Mutations in an antibody Fv modelled against an Undibacterium arcticum protein

A mostly helical surface rich in alanine offers a binder few deep footholds, so shallow nonpolar packing has to be combined with hydrogen bonds and charge pairs to scattered polar groups. That is the problem at this site on a putative quinol monooxygenase from Undibacterium arcticum. All structures and outcomes below are computed, and none has been measured in a laboratory.

Target sequence: MNKFVLLVEFQVKPDDLTQFMDLVNANAHASVADEPGCLQFDVMQTLDDPCKVVLYEVYASENAFKEHMAMPHTQSFLAAGKPLVSGQKGLPMSRKAAPPIKHG

Starting Fv: VH: EVKLVESGGGLVQPGGSLTLSCATSGFIFSYRDMYWVRQTPEKRLEWVAYINAGGNLKYYSDAVKGRFTISRDNAKNTLFLQMSRLKSEDTAVYYCARDKGARLAYWGQGTSVTVSS VL: DVVMTQTPLSLPVSLGDQASISCRSSQSLEGSPGGIYVHWYLQKPGQSPKLLIYKVSNLASGVPDRFSGSGSGTDFTLKISRVEAEDLGVYFCSQSLQFYSVTFGGGTKLEIK

Modelled complex:
């Protein structure tokens, strides 16, 4: 069964970067900890533009993503984060292959 | 283990001020939204205030709006409730609480506030 | 503005009895893809409230299976199949439709006859 994947890109206002990173890191942590259906939530910055923040989100199903959108930590992040960004786009995807992750 | 410890309660006259603290440990405080809830002498539980993880989003019940200020110091893992213009109706045990997936799964032991002449 | 109405206010029981506590909301709490955010707390004498049941019917960690929760729409119920001494205290239902607030019922005191 394919997982529901969302790739989200934010363009963060430079003066607000620290605040945005605190908010998105809190949301990422709460999502993985509190949602059985949130399987992975990576927060990344591009190397050549630290104000470009990219999220890689993996959900067990599209319904699990809808549950995520209803969560207080998600709604809190959306309300507090929106004024800190100048642009946002999302790309929903179906994950077709995921080889096992190696651990040390 | 998650630990929440309230302090700063006491006896205060009507119109007075008091600041409550909640010391936290056992989780990354800066990642969690926080709540104040109070229990009246009649044993009713009432939501008082909310602050998001970043401290830039705050909400208050109508009963305390304009008189209470919620704040946090993420470097010191501490939540605060600054109370002013206190009324007898504010007499309660005050709890700090942490959300887990749309429920208040973690509560402190409470600190007592008595507003009395 | 959601009101949670809890009945009865006091529930005297003998040990081993079945107990049932009702909670009614002033508006439907359905509609979220995340489910229904109705929760139950137990406050034992001298203690802070402790989460017992979340999202209508899910037992919190360590809660024995003699507790159950059910309901939909505006009507929610907590049941104890066989009351034990450790179950005595005040039960509160709650709802958290808005992410920043919580509304509690007035409480039900479970006590020995």
């Amino acid at each position: 069964m394919n997982k529901f994947v969302l790739l989200v890109e934010f363009q963060v206002k430079p003066d607000d970067l620290t605040q945005f990173m605190d908010l998105v890191n809190a949301n990422a942590h709460a999502s993985v900890a509190d949602e059985p259906g949130c399987l992975q939530f990576d927060v990344m910055q591009t190397l050549d533009d630290p104000c470009k923040v990219v999220l890689y989100e993996v959900y067990a199903s599209e319904n699990a993503f809808k549950e995520h959108m209803a969560m207080p930590h998600t709604q809190s992040f959306l309300a507090a984060g929106k004024p800190l960004v100048s642009g946002q786009k999302g790309l929903p995807m179906s994950r077709k292959a995921a080889p096992p992750i190696k651990h040390g | 283990e998650v630990k929440l410890v309230e302090s700063g309660g006491g006896l205060v006259q009507p119109g007075g001020s008091l600041t409550l603290s909640c010391a936290t440990s056992g989780f990354i405080f800066s990642y969690r939204d926080m709540y104040w809830v109070r229990q009246t002498p009649e044993k009713r539980l009432e939501w008082v205030a909310y602050i998001n993880a970043g401290g830039n989003l705050k909400y208050y019940s109508d009963a305390v709006k304009g008189r209470f200020t919620i704040s946090r110091d993420n470097a010191k893992n501490t939540l605060f409730l600054q109370m002013s213009r206190l009324k007898s109706e504010d007499t309660a045990v005050y709890y700090c609480a942490r959300d887990k997936g749309a429920r208040l799964a973690y509560w402190g032991q409470g600190t007592s506030v008595t507003v009395s002449s | 503005d959601v009101v949670m109405t809890q009945t009865p206010l006091s529930l005297p029981v003998s040990l081993g009895d079945q107990a049932s506590i009702s909670c009614r909301s002033s508006q439907s709490l359905e509609g979220s893809p995340g489910g229904i955010y109705v929760h139950w707390y137990l406050q034992k004498p001298g203690q802070s409230p402790k989460l017992l049941i979340y999202k209508v019917s899910n037992l919190a960690s360590g809660v024995p299976d003699r507790f159950s929760g059910s309901g939909s729409g505006t009507d929610f119920t907590l049941k104890i199949s066989r009351v034990e001494a450790e179950d005595l205290g005040v039960y509160f239902c709650s709802q958290s439709l808005q992410f920043y607030s919580v509304t509690f019922g007035g409480g039900t005191k479970l006590e020995i006859k």

Numbering is sequential along each chain and follows no antibody scheme. In the starting model, heavy-chain CDR-H1 lies against the target stretch from Asn25 to Asp34, while CDR-H2 and CDR-L3 meet the helix bearing target Ser76. CDR-H3 reaches target Asp34 and Pro72. Each mutant is made from, and compared with, the best design so far, called the current lead.

(1) Heavy-chain Y50S, in CDR-H2, has a strongly negative predicted effect. The original tyrosine hydrogen-bonds to target Ser76, whereas the mutant cannot be placed on the target with confidence. Serine keeps a hydroxyl but gives up the ring, so the likely cost is the bulk and reach needed to fill this part of the interface.

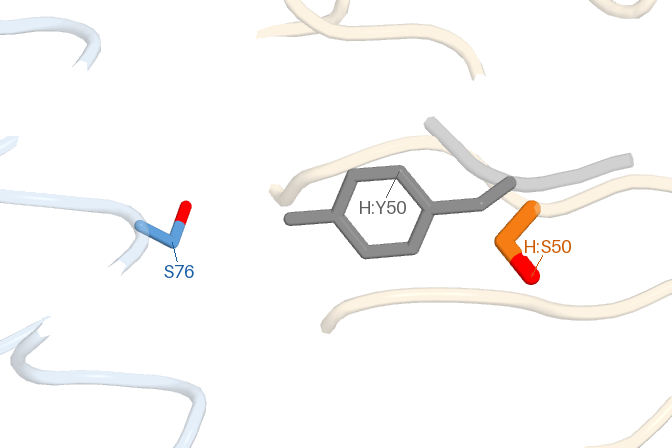
Heavy-chain Y50S beside target Ser76, with the old side chain gray, the new one orange and target residues blue. Here and below, any dashes link polar atoms that lie close in one sampled model; the discussion ignores those that don't recur across predictions.

(2) For heavy-chain Y31W, Y50E and L57I together, the predicted effect is strongly negative. In the current lead, Tyr31 of CDR-H1 packs against target Asn25, Ala26 and His29, Tyr50 bonds to target Ser76, and Leu57 of CDR-H2 rests on target Ala80. No reliable complex emerges for the mutant. A second loss of the ring at position 50 is a plausible cause, but the mutations cannot be judged separately.

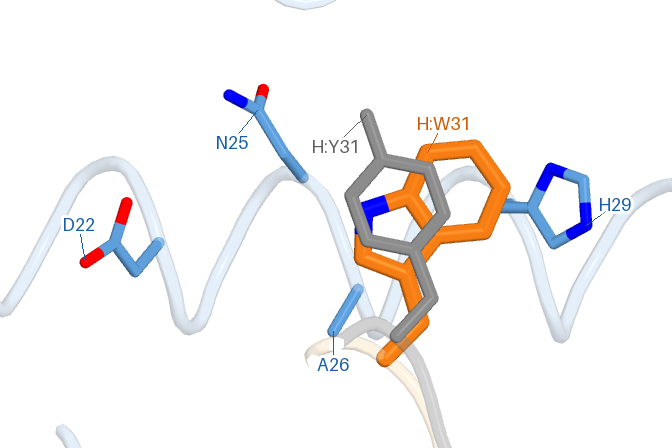
Heavy-chain Y31W, laid onto the earlier design's pose, with target Asp22, Asn25, Ala26 and His29.

(3) Heavy-chain A102P, in CDR-H3, has a positive predicted effect and becomes the current lead. The alanine packs against target Pro72, yet the proline makes no consistent target contact in this model, so contacts do not explain the gain. Proline restricts backbone rotation and may hold the loop in a useful shape.

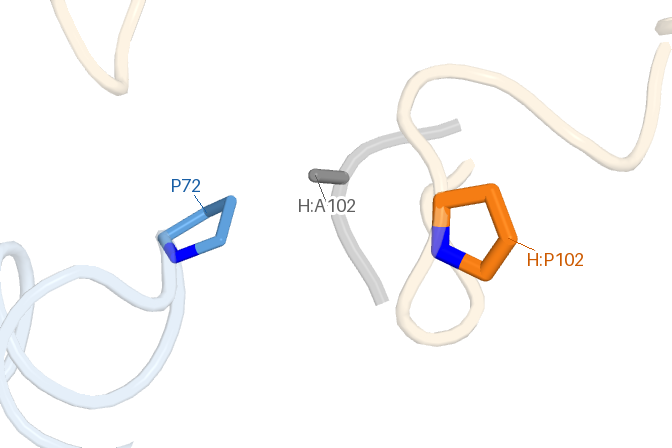
Heavy-chain A102P with target Pro72.

(4) The predicted effect of heavy-chain N52L, in CDR-H2, is sharply negative. Asn52 only grazes target Leu23, Ser76 and Ala80, but with leucine there the model finds no dependable binding arrangement. Although these neighbours are partly nonpolar, the bulkier side chain may not fit, or the amide may be needed to support the loop.

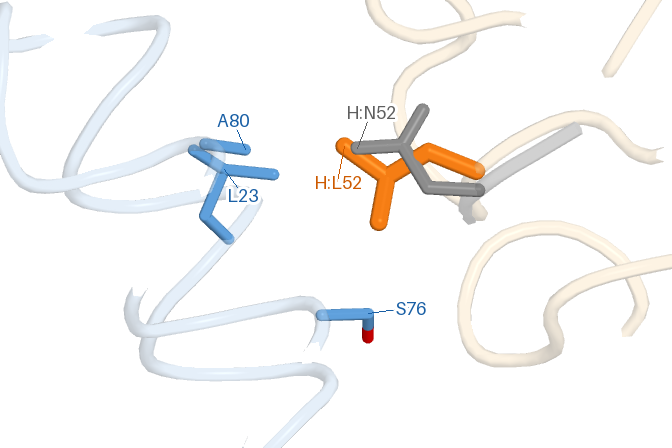
Heavy-chain N52L with target Leu23, Ser76 and Ala80.

(5) Light-chain V102T, in CDR-L3, is neutral in its predicted effect and is not kept. Neither residue stays in contact with the target. Threonine has nearly the shape of valine, and its hydroxyl appears to matter little here.

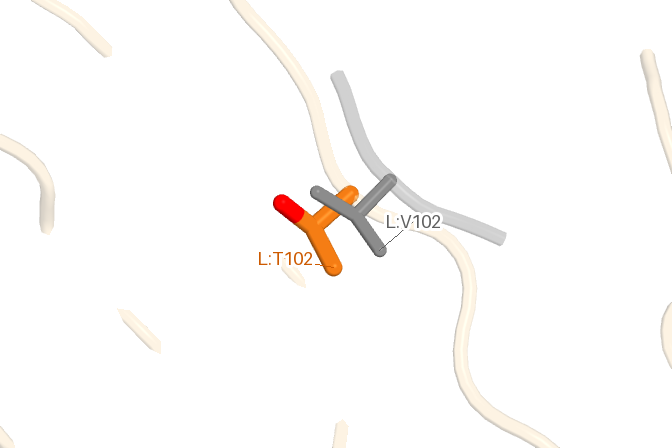
Light-chain V102T, with no target residue close enough to be drawn.

(6) With heavy-chain G101P, in CDR-H3, the predicted effect is strongly negative. The backbone of Gly101 hydrogen-bonds to target Asp34. Proline packs against target Asp34, Met71 and His73, but the bond is gone. Proline has no backbone NH to offer a carboxylate and cannot adopt many of glycine's conformations, and the added packing does not seem to compensate.

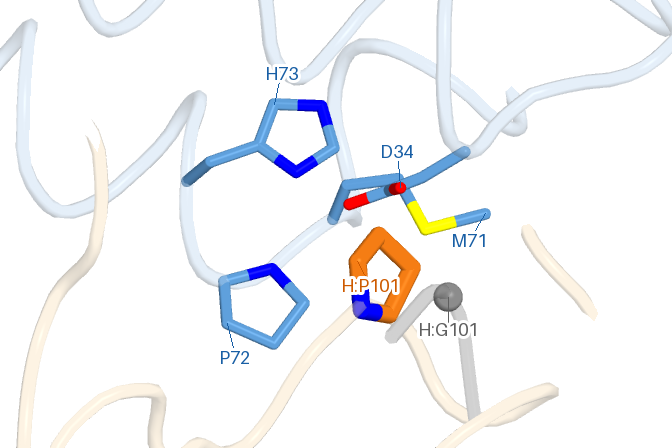
Heavy-chain G101P with target Asp34, Met71, Pro72 and His73.

(7) Combining heavy-chain D99E with light-chain Y37F and Q98K gives a positive predicted effect, and all three pass into the current lead. In CDR-H3, Glu99 packs against target Pro72, which the shorter aspartate only brushes. In CDR-L1, Phe37 packs against target Met71, a suitable partner for a nonpolar ring, whereas the tyrosine just grazes target Ala70. Position 98 of CDR-L3 has no lasting target contact before or after. The unchanged heavy-chain Lys100 also gains a salt bridge to target Asp34. No single mutation can be given the credit.

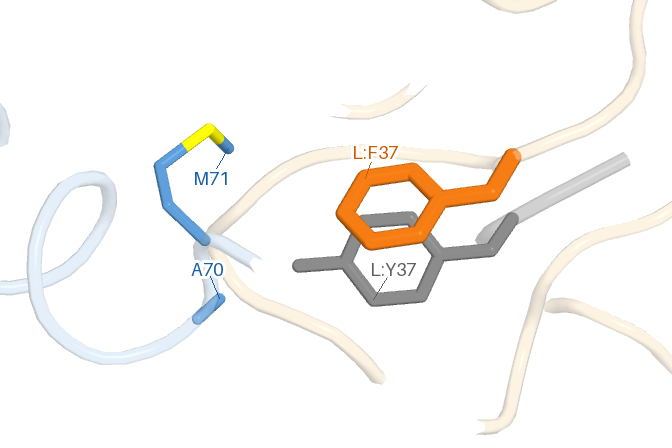
Light-chain Y37F with target Ala70 and Met71.

(8) Heavy-chain E99N has a positive predicted effect and is carried forward. Asparagine gives up the glutamate's packing on target Pro72 and only skims that residue and target Asp34. Its neighbours, however, engage more fully. Heavy-chain Lys100 adds packing on target Asp34 and a hydrogen bond to the backbone of target Ala33, and heavy-chain Pro102 packs against target Met71. Heavy-chain Asn56 loses its contact with target Gln19. Removing a negative charge near target Asp34 may let CDR-H3 settle more closely.

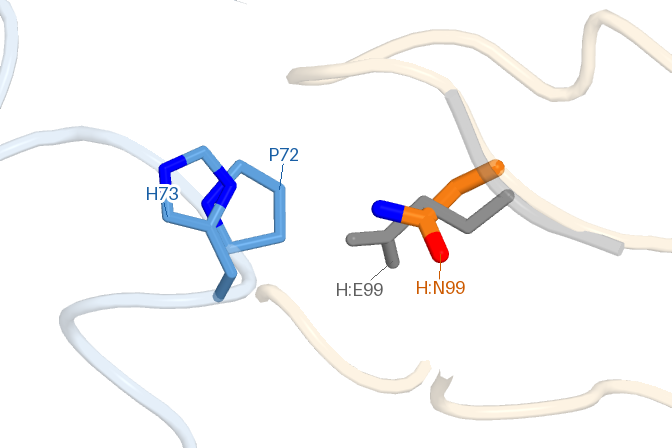
Heavy-chain E99N with target Pro72 and His73.

(9) The predicted effect is negative for heavy-chain R32W, in CDR-H1. Arginine packs against target Ala30 and forms a salt bridge with target Asp34. Tryptophan covers target Ala30, Ala33 and Asp34 but cannot pair with the charge. Nearby, heavy-chain Lys100 loses its bond to target Ala33, and heavy-chain Tyr31 trades packing on target Asn25 for a hydrogen bond to target His29. Heavy-chain Asn56 also regains target Gln19. Charge pairing seems to be worth more here than broader coverage.

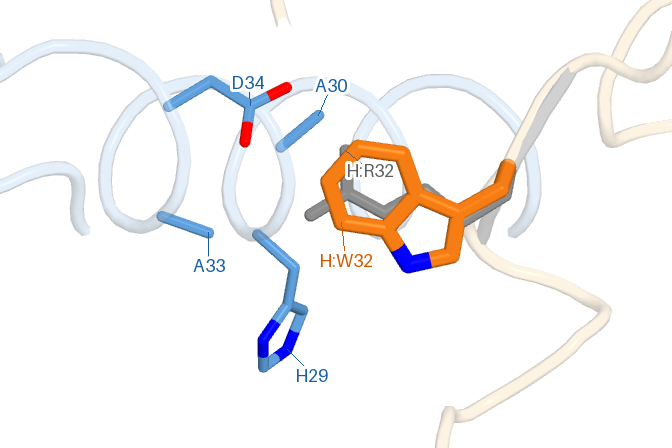
Heavy-chain R32W with target His29, Ala30, Ala33 and Asp34.

(10) Heavy-chain D33T, G54T and K100I together have a severely negative predicted effect. In CDR-H1, Thr33 loses the aspartate's hydrogen bond to target Ser76. Ile100 still packs against target Asp34 but makes neither the lysine's salt bridge nor its bond to target Ala33. In CDR-H2, Thr54 packs against target Asp22 and Leu23, where glycine hardly reaches Leu23. Among other shifts, heavy-chain Arg32 slips off target Ala30. The lost polar bonds are the likely cause, though their shares cannot be separated.

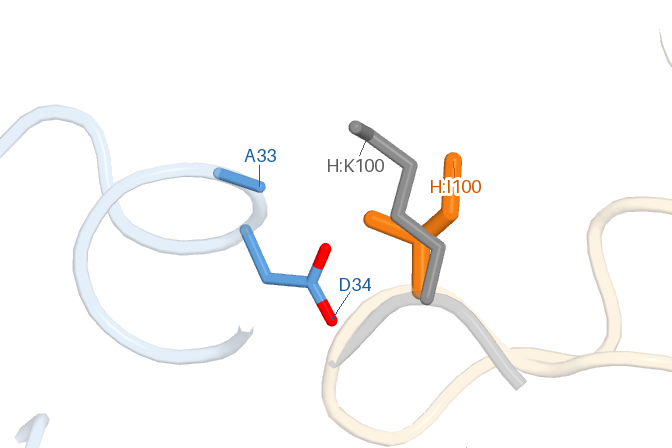
Heavy-chain K100I with target Ala33 and Asp34.

(11) Light-chain F37V leaves the prediction essentially unchanged, and the current lead keeps phenylalanine. The ring packs against target Ala70 and Met71, while the shorter valine makes no regular target contact. This packing therefore appears dispensable, a caution against crediting it for the gain in mutant 7.

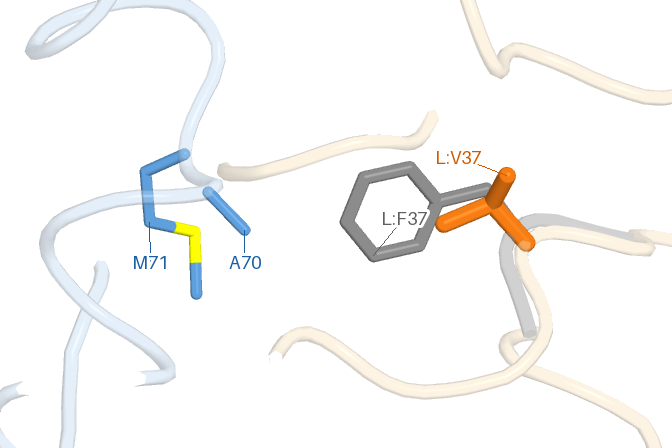
Light-chain F37V with target Ala70 and Met71.

(12) For light-chain F99Y, in CDR-L3, the predicted effect is neutral, and the mutation is not adopted. Both rings pack against target Pro72, Gln75 and Ser76. The shared aromatic face presumably does the work, as the added hydroxyl forms no new bond to the target.

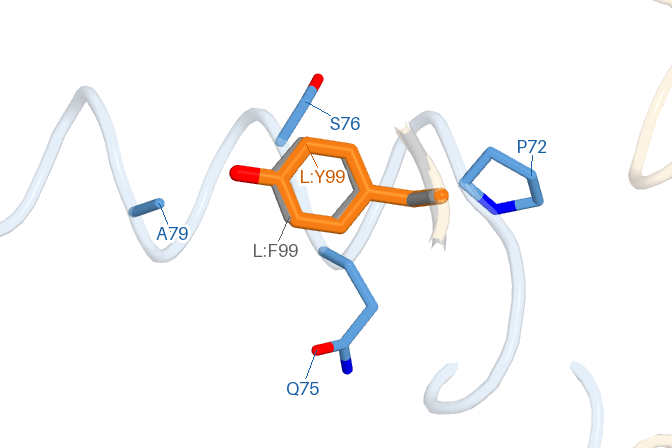
Light-chain F99Y with target Pro72, Gln75, Ser76 and Ala79.

(13) Heavy-chain Y50F and P102V with light-chain G34A have no appreciable predicted effect, so the current lead stands. Phe50 loses the hydrogen bond to target Ser76 and barely meets it. Val102 keeps the proline's packing on target Met71 but not on Pro72. In CDR-L1, Ala34 packs against target Glu67, which glycine only grazes. Heavy-chain Tyr31 loses target Asn25, and light-chain Phe37 loses target Met71. Set against mutant 1, this suggests that the ring at heavy-chain position 50 matters more than the hydroxyl, although the accompanying mutations could mask a cost.

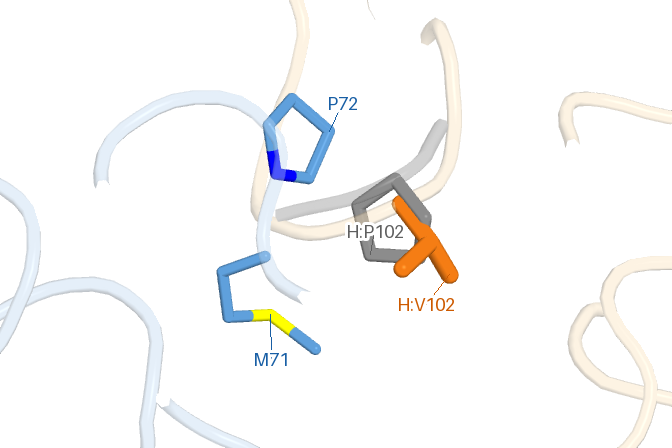
Heavy-chain P102V with target Met71 and Pro72.

(14) A strongly negative effect is predicted for heavy-chain Y31R and D33S with light-chain G34L. The mutant has no trustworthy docked structure, so its contacts cannot be read. It replaces the ring lying on target Asn25, Ala26 and His29, removes the carboxylate bonded to target Ser76, and puts a large side chain where glycine skirts target Glu67 and Ala70. Any of these could be responsible.

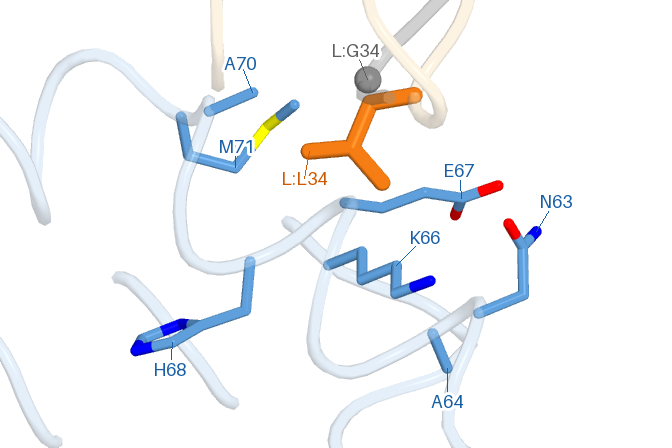
Light-chain G34L, laid onto the earlier design's pose, with target residues including Lys66, Glu67, Ala70 and Met71.

(15) Heavy-chain D33V, made alone, has a strongly negative predicted effect. Valine cannot hydrogen-bond through its side chain and only brushes target Ser76, the aspartate's partner. This isolates position 33 as sensitive and suggests that its replacement contributes to the losses in mutants 10 and 14.

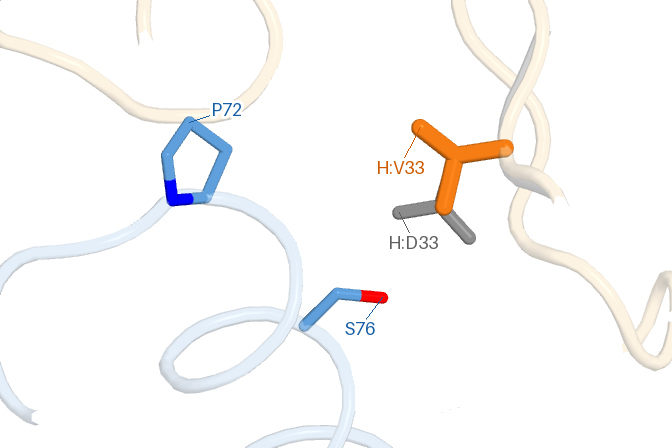
Heavy-chain D33V with target Pro72 and Ser76.

(16) The predicted effect of heavy-chain Y50H and N99T with light-chain P33A is negligible, and none is retained. His50 loses the bond to target Ser76 and touches it only lightly. Thr99, like asparagine, is uncharged and skims target Asp34, though it no longer reaches Pro72. In CDR-L1, Ala33 packs against target Lys66 as the proline does. Heavy-chain Leu57 and light-chain Phe99 both gain packing on target Ala79. Again, a mutant with an aromatic ring at heavy-chain position 50 holds up without the hydrogen bond.

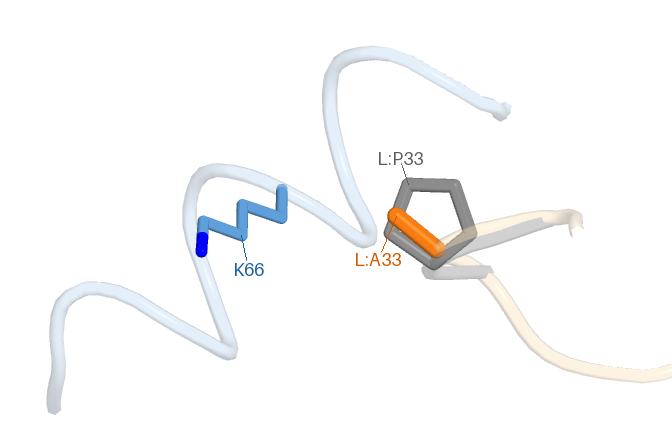
Light-chain P33A with target Lys66.

(17) For heavy-chain D33N, the predicted effect is strongly negative. Asparagine is close to aspartate in size and can form hydrogen bonds, yet it loses the bond to target Ser76 and merely grazes that residue and target His73. Together with the valine result, this points to a need for the charged carboxylate itself, which is a stronger acceptor than an amide.

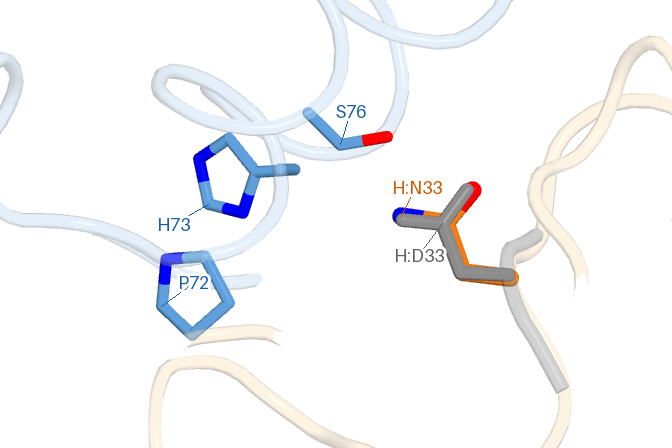
Heavy-chain D33N with target Pro72, His73 and Ser76.

The best design overall is mutant 8, which differs from the start by heavy-chain D99N and A102P and light-chain Y37F and Q98K. It is predicted to be far better than the starting Fv, and its interface is modelled with confidence.

Final Fv: VH: EVKLVESGGGLVQPGGSLTLSCATSGFIFSYRDMYWVRQTPEKRLEWVAYINAGGNLKYYSDAVKGRFTISRDNAKNTLFLQMSRLKSEDTAVYYCARNKGPRLAYWGQGTSVTVSS VL: DVVMTQTPLSLPVSLGDQASISCRSSQSLEGSPGGIFVHWYLQKPGQSPKLLIYKVSNLASGVPDRFSGSGSGTDFTLKISRVEAEDLGVYFCSQSLKFYSVTFGGGTKLEIK

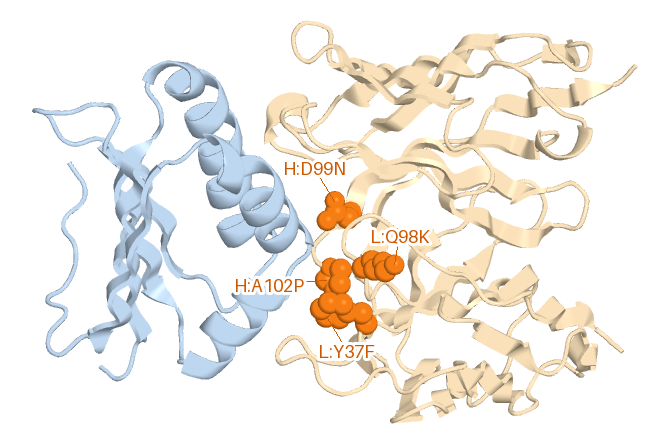
The whole final complex, with the target pale blue, the binder pale orange and side chains that differ from the start as orange spheres.

The predictions favor a binder anchored at target Asp34 and Ser76. Around Asp34 they favor positive side chains at heavy-chain Arg32 and Lys100, the free backbone NH of heavy-chain Gly101, and an uncharged residue such as asparagine at heavy-chain position 99. At Ser76 they favor the carboxylate of heavy-chain Asp33 and an aromatic ring at heavy-chain position 50, with asparagine kept at heavy-chain position 52.

Packing surrounds these anchors. Heavy-chain Pro102 is preferred to alanine beside target Met71 and Pro72, and either phenylalanine or tyrosine serves at light-chain position 99. Heavy-chain Tyr31 and Leu57 cover target Asn25, Ala26, His29 and Ala80, though neither is tested alone. Light-chain positions 33, 37 and 102 appear tolerant of the replacements tried.

The changes to avoid, according to the predictions, are replacing heavy-chain Asp33, even with its amide, shrinking heavy-chain Tyr50 to serine, and putting leucine at heavy-chain position 52 or proline at 101. More generally, they disfavor trading a polar bond to target Asp34 for extra nonpolar contact.